Reading the interface of a minibinder against a VRR-NUC domain protein

The target is a VRR-NUC domain-containing protein. Its binding site is a hydrophobic patch of strands and helices, bordered by a methionine-rich segment and by exposed backbone groups near an arginine.

Target sequence: MSQPEARLARAIRLELTQRGVFVFKVHGSSMMMAGLPDLIGCHEGRFIAIECKMPGNTTSRIQDLIHSKIEAAGGRVIVAYSVTDALKALRR

Starting minibinder, 88 residues: MEERDKRAAVAGMLVFATILEGKAAEGNFEGAQEVLDAFGEFLKRQAAIPKEEIIKKIEERIARYQEEKYKNVRKALRKMKEIVKEAQ

A model of the two together, with the target as the first chain:
């Protein structure tokens, strides 16, 4: 994750936490499977995953696969380019 | 409705297990415990927990880690299984 994306993830985590949404920051390592979301949590009884991206960046093929598995299992995936994106997506 | 809730709990478990395995494999046991604690909090918020299915999936993941070098990964996953057993 790039440094601007890390700052975005932190901002989203702080905002959601202030609103009472459970979120957990996924800290990656070389031993972890690729494609894991930046943030995971629970909103209104559903597992949520949030992938933070800078404008112009897209999700990788591995991220897309993990995202589709999460959604097929009943979780919710949000690709957010800003804190406002994340908040709007959660309200949908 | 109940089936969607059970699927969501399974989805979360699979992602938490993947993170846990990575932390334990790298020897980051403090990080692994943080993941276990977060998983416990996640389960408290689930409307339905298909415990038998989740326990079976955790056992299948443990079976993937047979070598001695993965003993701490197996130990972490066993702790995850205990959290599921104790969930409401």
């Amino acid at each position: 994750m790039s440094q601007p994306e890390a700052r975005l993830a932190r901002a989203i985590r702080l905002e959601l936490t202030q609103r009472g949404v459970f979120v957990f920051k996924v800290h990656g390592s070389s031993m972890m499977m690729a494609g894991l979301p930046d943030l995971i949590g629970c909103h209104e009884g559903r597992f949520i995953a949030i992938e933070c991206k800078m404008p112009g960046n897209t999700t990788s093929r591995i991220q897309d696969l993990i995202h589709s598995k999460i959604e097929a299992a009943g979780g919710r995936v949000i690709v957010a380019y800003s804190v406002t994106d994340a908040l709007k997506a959660l309200r949908r | 409705m109940e089936e969607r809730d059970k699927r969501a709990a399974v989805a979360g478990m699979l992602v938490f297990a993947t993170i846990l395995e990575g932390k334990a494999a790298e020897g980051n046991f403090e990080g692994a415990q943080e993941v276990l604690d977060a998983f416990g909090e996640f389960l408290k918020r689930q409307a339905a927990i298909p415990k038998e299915e989740i326990i079976k999936k955790i056992e299948e993941r443990i079976a993937r880690y047979q070598e001695e070098k993965y003993k701490n990964v197996r130990k972490a996953l066993r702790k995850m299984k205990e959290i599921v057993k104790e969930a409401q």

All structures and binding effects described here come from computer prediction, and none has been measured in a laboratory.

At the start, the binder's first helix lays Val15 and Phe16 against the patch around target Ile40, while its second helix covers target Phe22 and Phe24. Each mutant carries binder substitutions made in the baseline, meaning the best design so far.

What does E26L+V35Y do?

Prediction: The mutant scores below the baseline. In the binder's first helix, Glu26 hydrogen-bonds to target Ser29, whereas Leu26 only rests against Ser29 and Ser30. In the second helix, Tyr35 trades valine's packing on target Phe24 for hydrogen bonds to the backbone of target Lys25 and His27. Either exchange could be responsible.

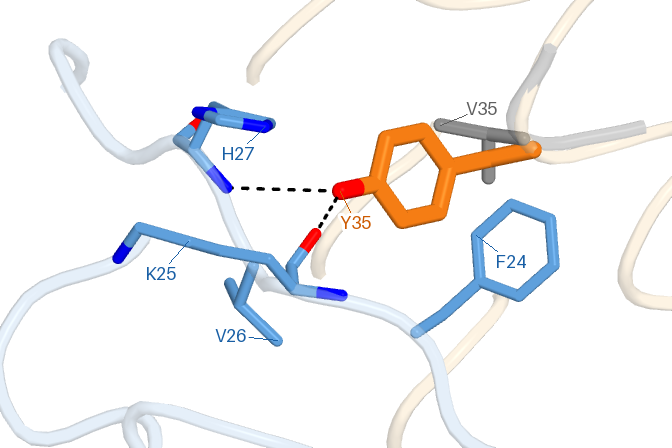
V35Y beside target Phe24, Lys25 and His27, with the old side chain gray, the new one orange and target residues blue. Only one of the repeated predictions is pictured each time, with dashes for its possible hydrogen bonds; the description keeps to bonds found in a majority of the models.

How does E34D+E41Y fare?

Prediction: It is predicted to bind far worse. In the baseline's second helix, Glu34 grazes target Phe24 and Glu41 lies against target Phe22. The mutant cannot be placed reliably on the target, so its contacts offer no explanation.

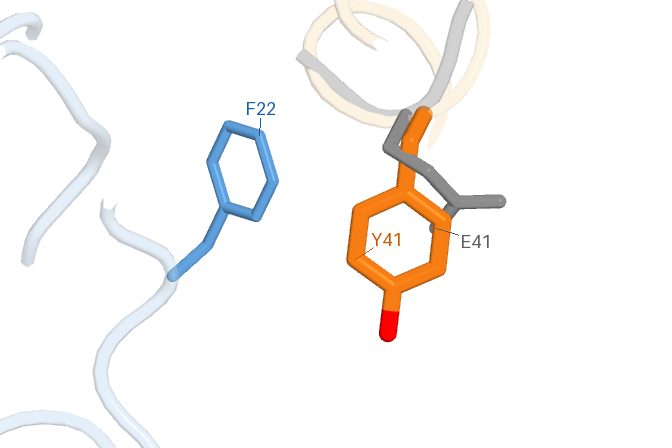
E41Y beside target Phe22.

What happens with E26N?

Prediction: The modelled interface deteriorates. Binder Asn26 keeps the hydrogen bond to target Ser29, adds one to Ser30 and touches Met31. Elsewhere, binder Arg7 loses its packing on target Ala73, and binder Lys23 its packing on target Met32. These losses may outweigh the local gains.

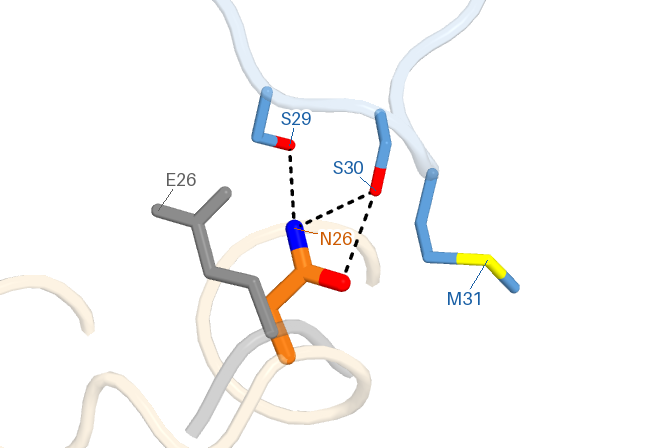
E26N with target Ser29, Ser30 and Met31.

What is the effect of G12Y?

Prediction: The calculation strongly disfavors it and finds no dependable binding arrangement. Binder Gly12, in the first helix, sits just within reach of target Phe47. Glycine lets a helix approach a surface closely, so a tyrosine ring probably has no room here.

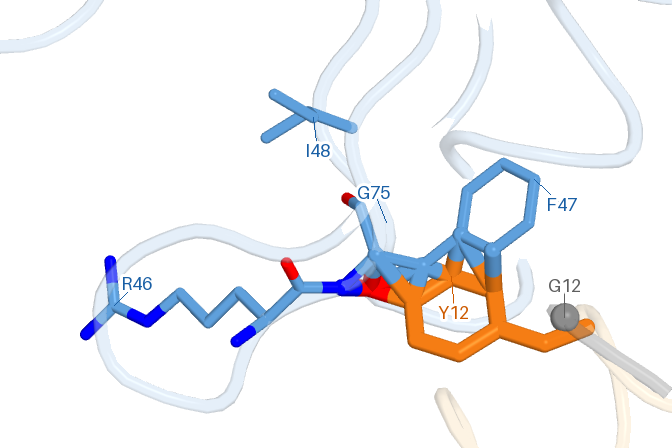
G12Y with target Arg46, Phe47, Ile48 and Gly75.

How does I19L compare?

Prediction: The modelled interface improves. In the binder's first helix, Ile19 contacts target Val26 and Met32. Leu19 keeps Val26 and exchanges Met32 for target Phe24, Met33 and Leu36. Leucine branches farther from the backbone than isoleucine, which may fit this hydrophobic surface more fully. I19L enters the baseline.

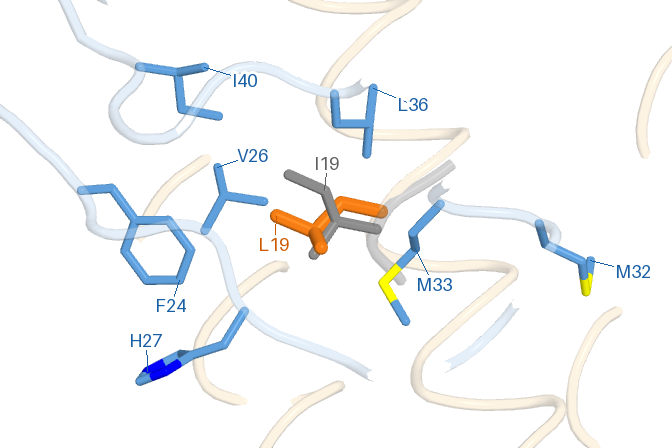
I19L among target Phe24, Val26, Met32, Met33 and Leu36.

What does R4E do?

Prediction: It scores about level with the baseline and is not kept. Binder Arg4, early in the first helix, lies near the similarly positive target Arg46. Glutamate removes that pairing of like charges but makes no lasting contact of its own.

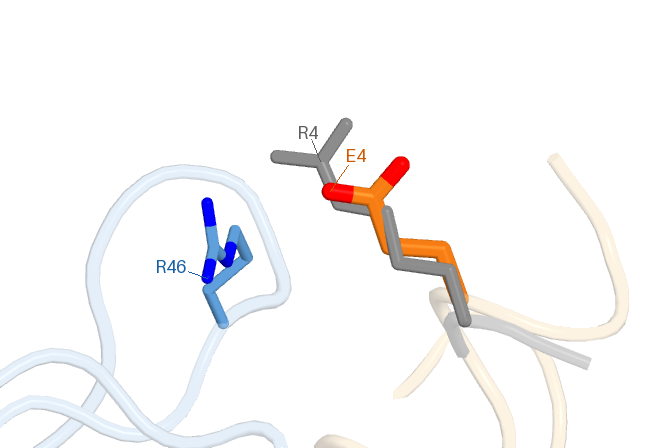
R4E beside target Arg46.

What follows from K23W+E26S?

Prediction: The pair scores far below the baseline, and its position on the target is uncertain. In the baseline, binder Lys23 hydrogen-bonds to the backbone of target His27, while binder Glu26 skims the target loop around Ser29. Losing the lysine's bond may matter, but the substitutions cannot be separated.

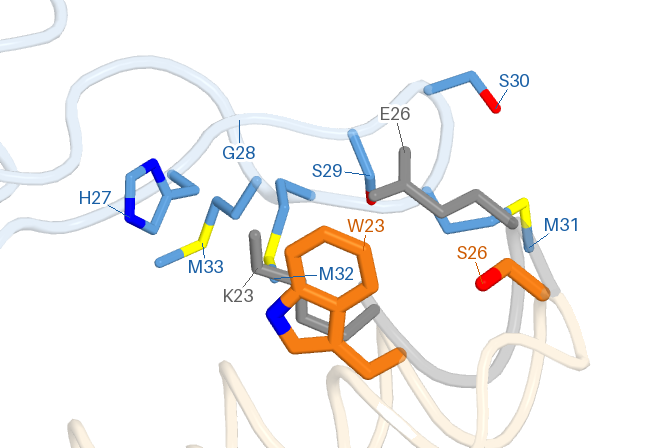
K23W+E26S along the target segment from His27 to Met33.

How does A8F+K23T fare?

Prediction: Binding is expected to be far worse, with no trustworthy model of the complex. Binder Ala8, in the first helix, lightly touches target Arg46, Phe47 and Gly74, where a phenyl ring could be crowded. Threonine at binder position 23 may also be too short to reach target His27.

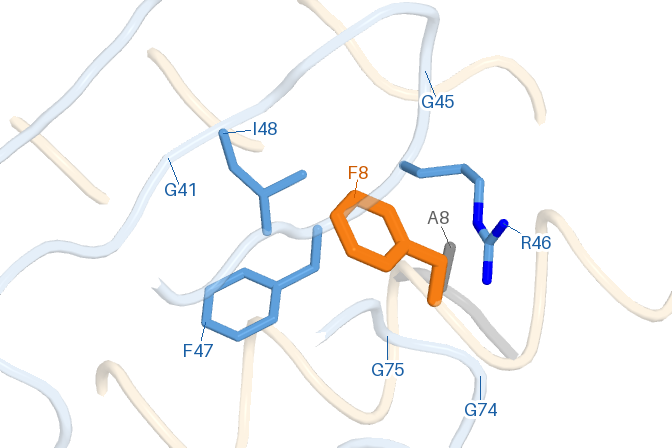
A8F laid onto the earlier design's pose, near target Arg46, Phe47 and Gly74.

What about A8S?

Prediction: This mutant is predicted to bind far better. Where alanine makes only glancing contact, binder Ser8 nestles against target Arg46 and hydrogen-bonds to the backbone of target Phe47. The hydroxyl seems to satisfy a backbone group while adding little bulk. A8S joins I19L in the baseline.

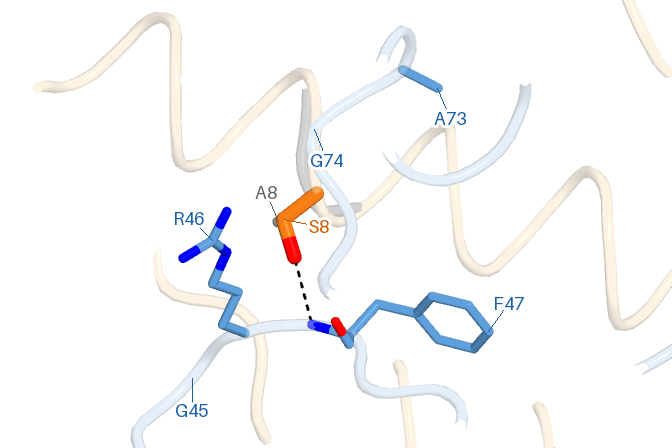
A8S with target Gly45, Arg46, Phe47, Ala73 and Gly74.

What is the effect of E21F?

Prediction: It is disfavored by the calculation. Binder Glu21, in the first helix, grazes target Met32, and Phe21 merely grazes target Met31. Binder Tyr65 also loses contact with target Met32. The new ring apparently finds little target surface to bury itself against.

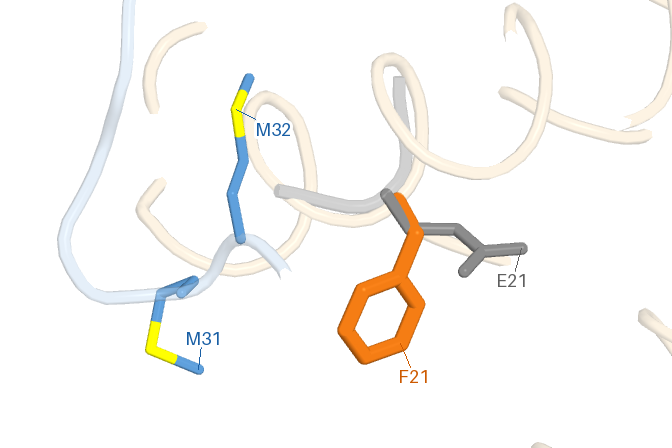
E21F near target Met31 and Met32.

How does E21Y compare with the baseline?

Prediction: It too scores lower. Binder Tyr21 hardly reaches target Met31, while binder Leu19 shifts from target Met33 and Leu36 to Met32. Both aromatic substitutions seem to disturb nearby packing for little return.

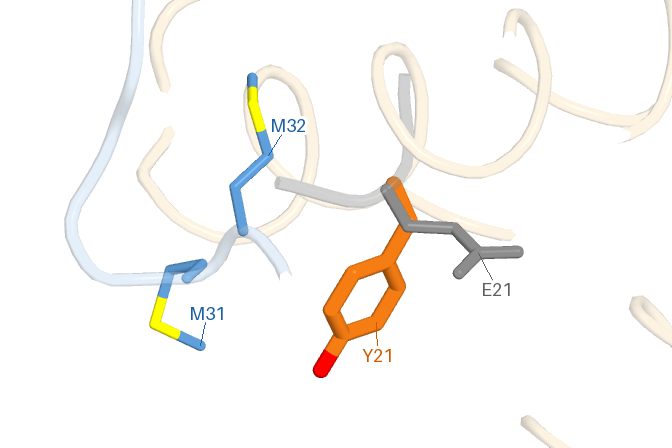
E21Y near target Met31 and Met32.

What happens with S8Q+G22I?

Prediction: The modelled interface deteriorates sharply. Binder Gln8 retains serine's contacts and adds target Gly74. Farther along the first helix, Ile22 presses on target Met32, which glycine only brushes, and binder Ala25 and Tyr65 lose that methionine. Added bulk at either position could be the cause.

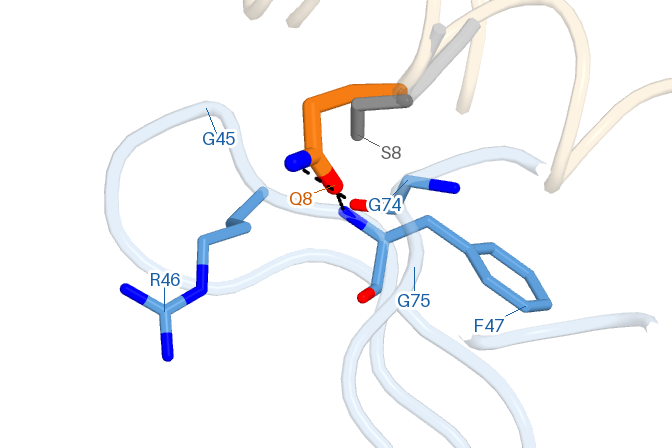
S8Q with target Arg46, Phe47 and Gly74.

What does V35I do?

Prediction: It is predicted to bind far worse. Binder Ile35 contacts target Phe24 just as valine does, but binder Leu19 loses target Phe24 and Met33. The extra methyl group may upset the way the two helices share Phe24.

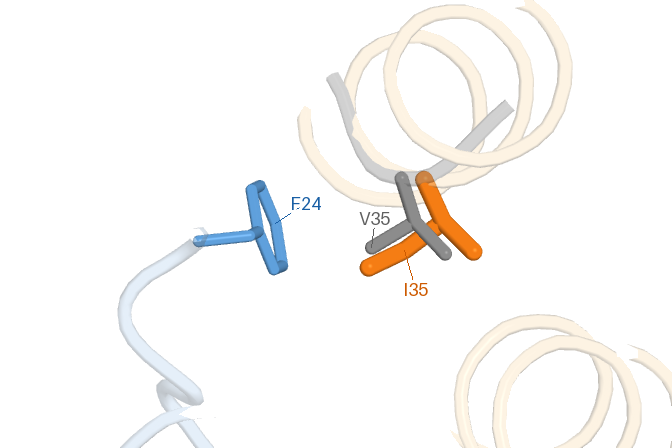
V35I beside target Phe24.

How does R4E fare now that the baseline carries Ser8?

Prediction: Modelled binding is again essentially unchanged, and the baseline stays. Binder Glu4 ends the like-charge pairing with target Arg46 without finding a steady partner, although binder Arg7 gains contact with target Gly74.

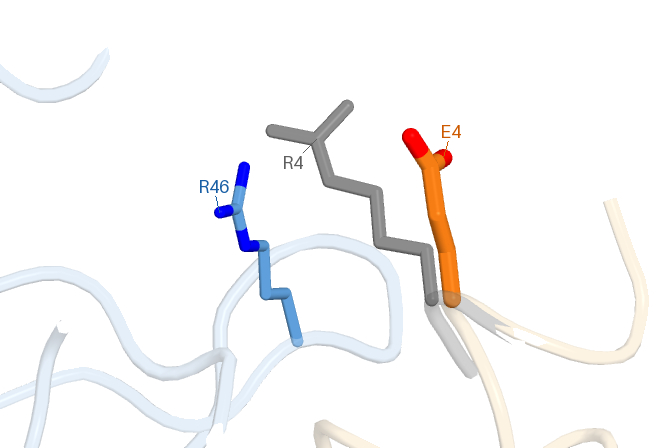
R4E and target Arg46.

What follows from G22Y+K23D?

Prediction: The calculation disfavors the pair. Binder Tyr22 lies against target Ser30 and Met31, making fuller contact than glycine, but binder Asp23 loses lysine's hydrogen bond to target His27. A charged aspartate cannot donate to a backbone carbonyl. Binder Thr18, Leu19 and Ala25 also lose some packing, and either substitution may contribute.

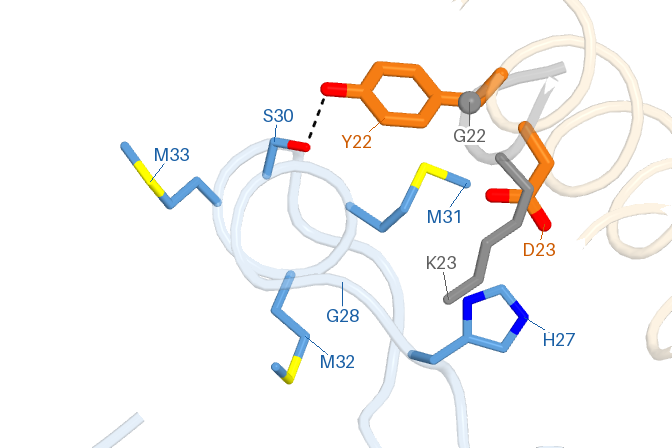
G22Y+K23D with target His27, Ser30, Met31 and Met32.

What is the effect of S8D+K23I?

Prediction: The mutant falls far below the baseline. Binder Asp8 keeps serine's contacts and adds a salt bridge to target Arg46, while binder Ile23 gives up the bond to target His27 for packing on target Met33. That lost bond, or the cost of confining a charge at position 8, may outweigh the salt bridge.

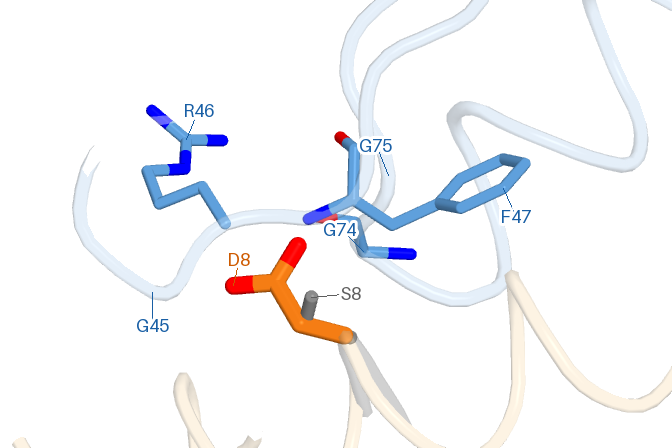
S8D with target Arg46, Phe47 and Gly74.

How does R4E+Q46S compare?

Prediction: The pair is predicted to bind better, and both substitutions enter the baseline. Binder Glu4 replaces a like-charge pairing with a salt bridge to target Arg46, and binder Asp5 forms one too. Binder Arg7 gains a hydrogen bond to the backbone of target Ala72 and contact with Gly74. In a binder loop, Ser46 only skims target Cys42 and Gly45, as glutamine does. Since R4E alone is neutral, the smaller serine may let the binder settle so that the charges meet, but Q46S is never tested alone.

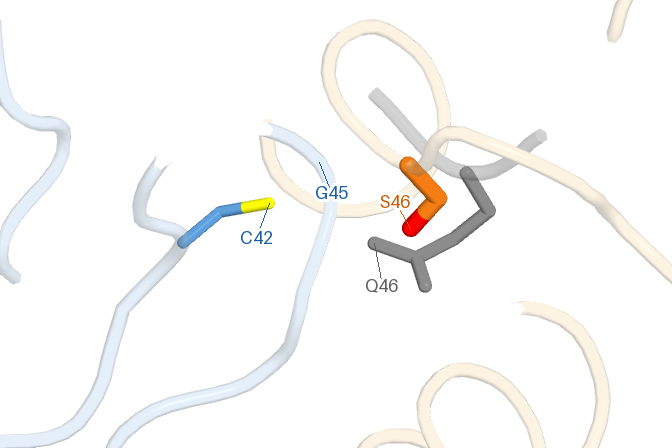
Q46S near target Cys42 and Gly45.

The best design overall carries R4E+A8S+I19L+Q46S. It scores far above the start, and its interface is predicted with confidence.

Final sequence: MEEEDKRSAVAGMLVFATLLEGKAAEGNFEGAQEVLDAFGEFLKRSAAIPKEEIIKKIEERIARYQEEKYKNVRKALRKMKEIVKEAQ

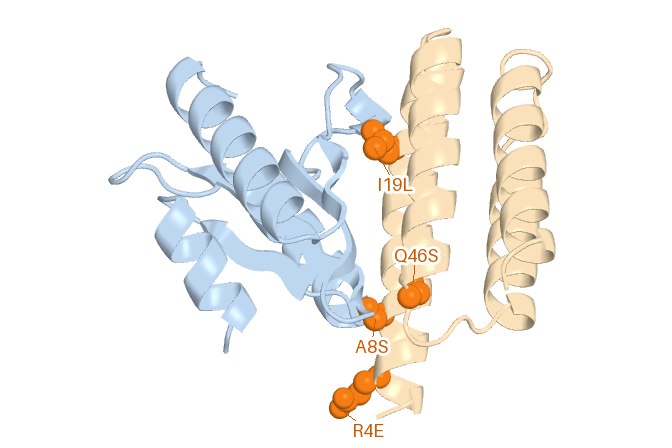
The whole final complex, with the target pale blue, the binder pale orange and side chains that differ from the start as orange spheres.

Against this target, the predictions favor a closely fitted hydrophobic center. Binder Val15, Phe16 and Phe42 gather around target Phe47, while binder Leu19, Val35 and Ala38 share target Phe24. Shape matters here: leucine is preferred at binder position 19 and valine at 35, each over isoleucine.

Around that center, the favored binder has polar groups that meet the target's backbone: a small hydroxyl at position 8 for target Phe47, and a long donor, Lys23, for target His27. Every mutant replacing that lysine scores lower, though each also carries another substitution. Acidic binder residues 4 and 5 pair with target Arg46, with a predicted gain only when Glu4 comes with binder Ser46.

The calculations argue against a large ring at binder Gly12 and aromatics at Glu21. No replacement of binder Glu26 is favored, and bulk at binder positions 8 and 22 is suspect, though tested only in pairs. An added contact is worth judging by what its neighbors lose.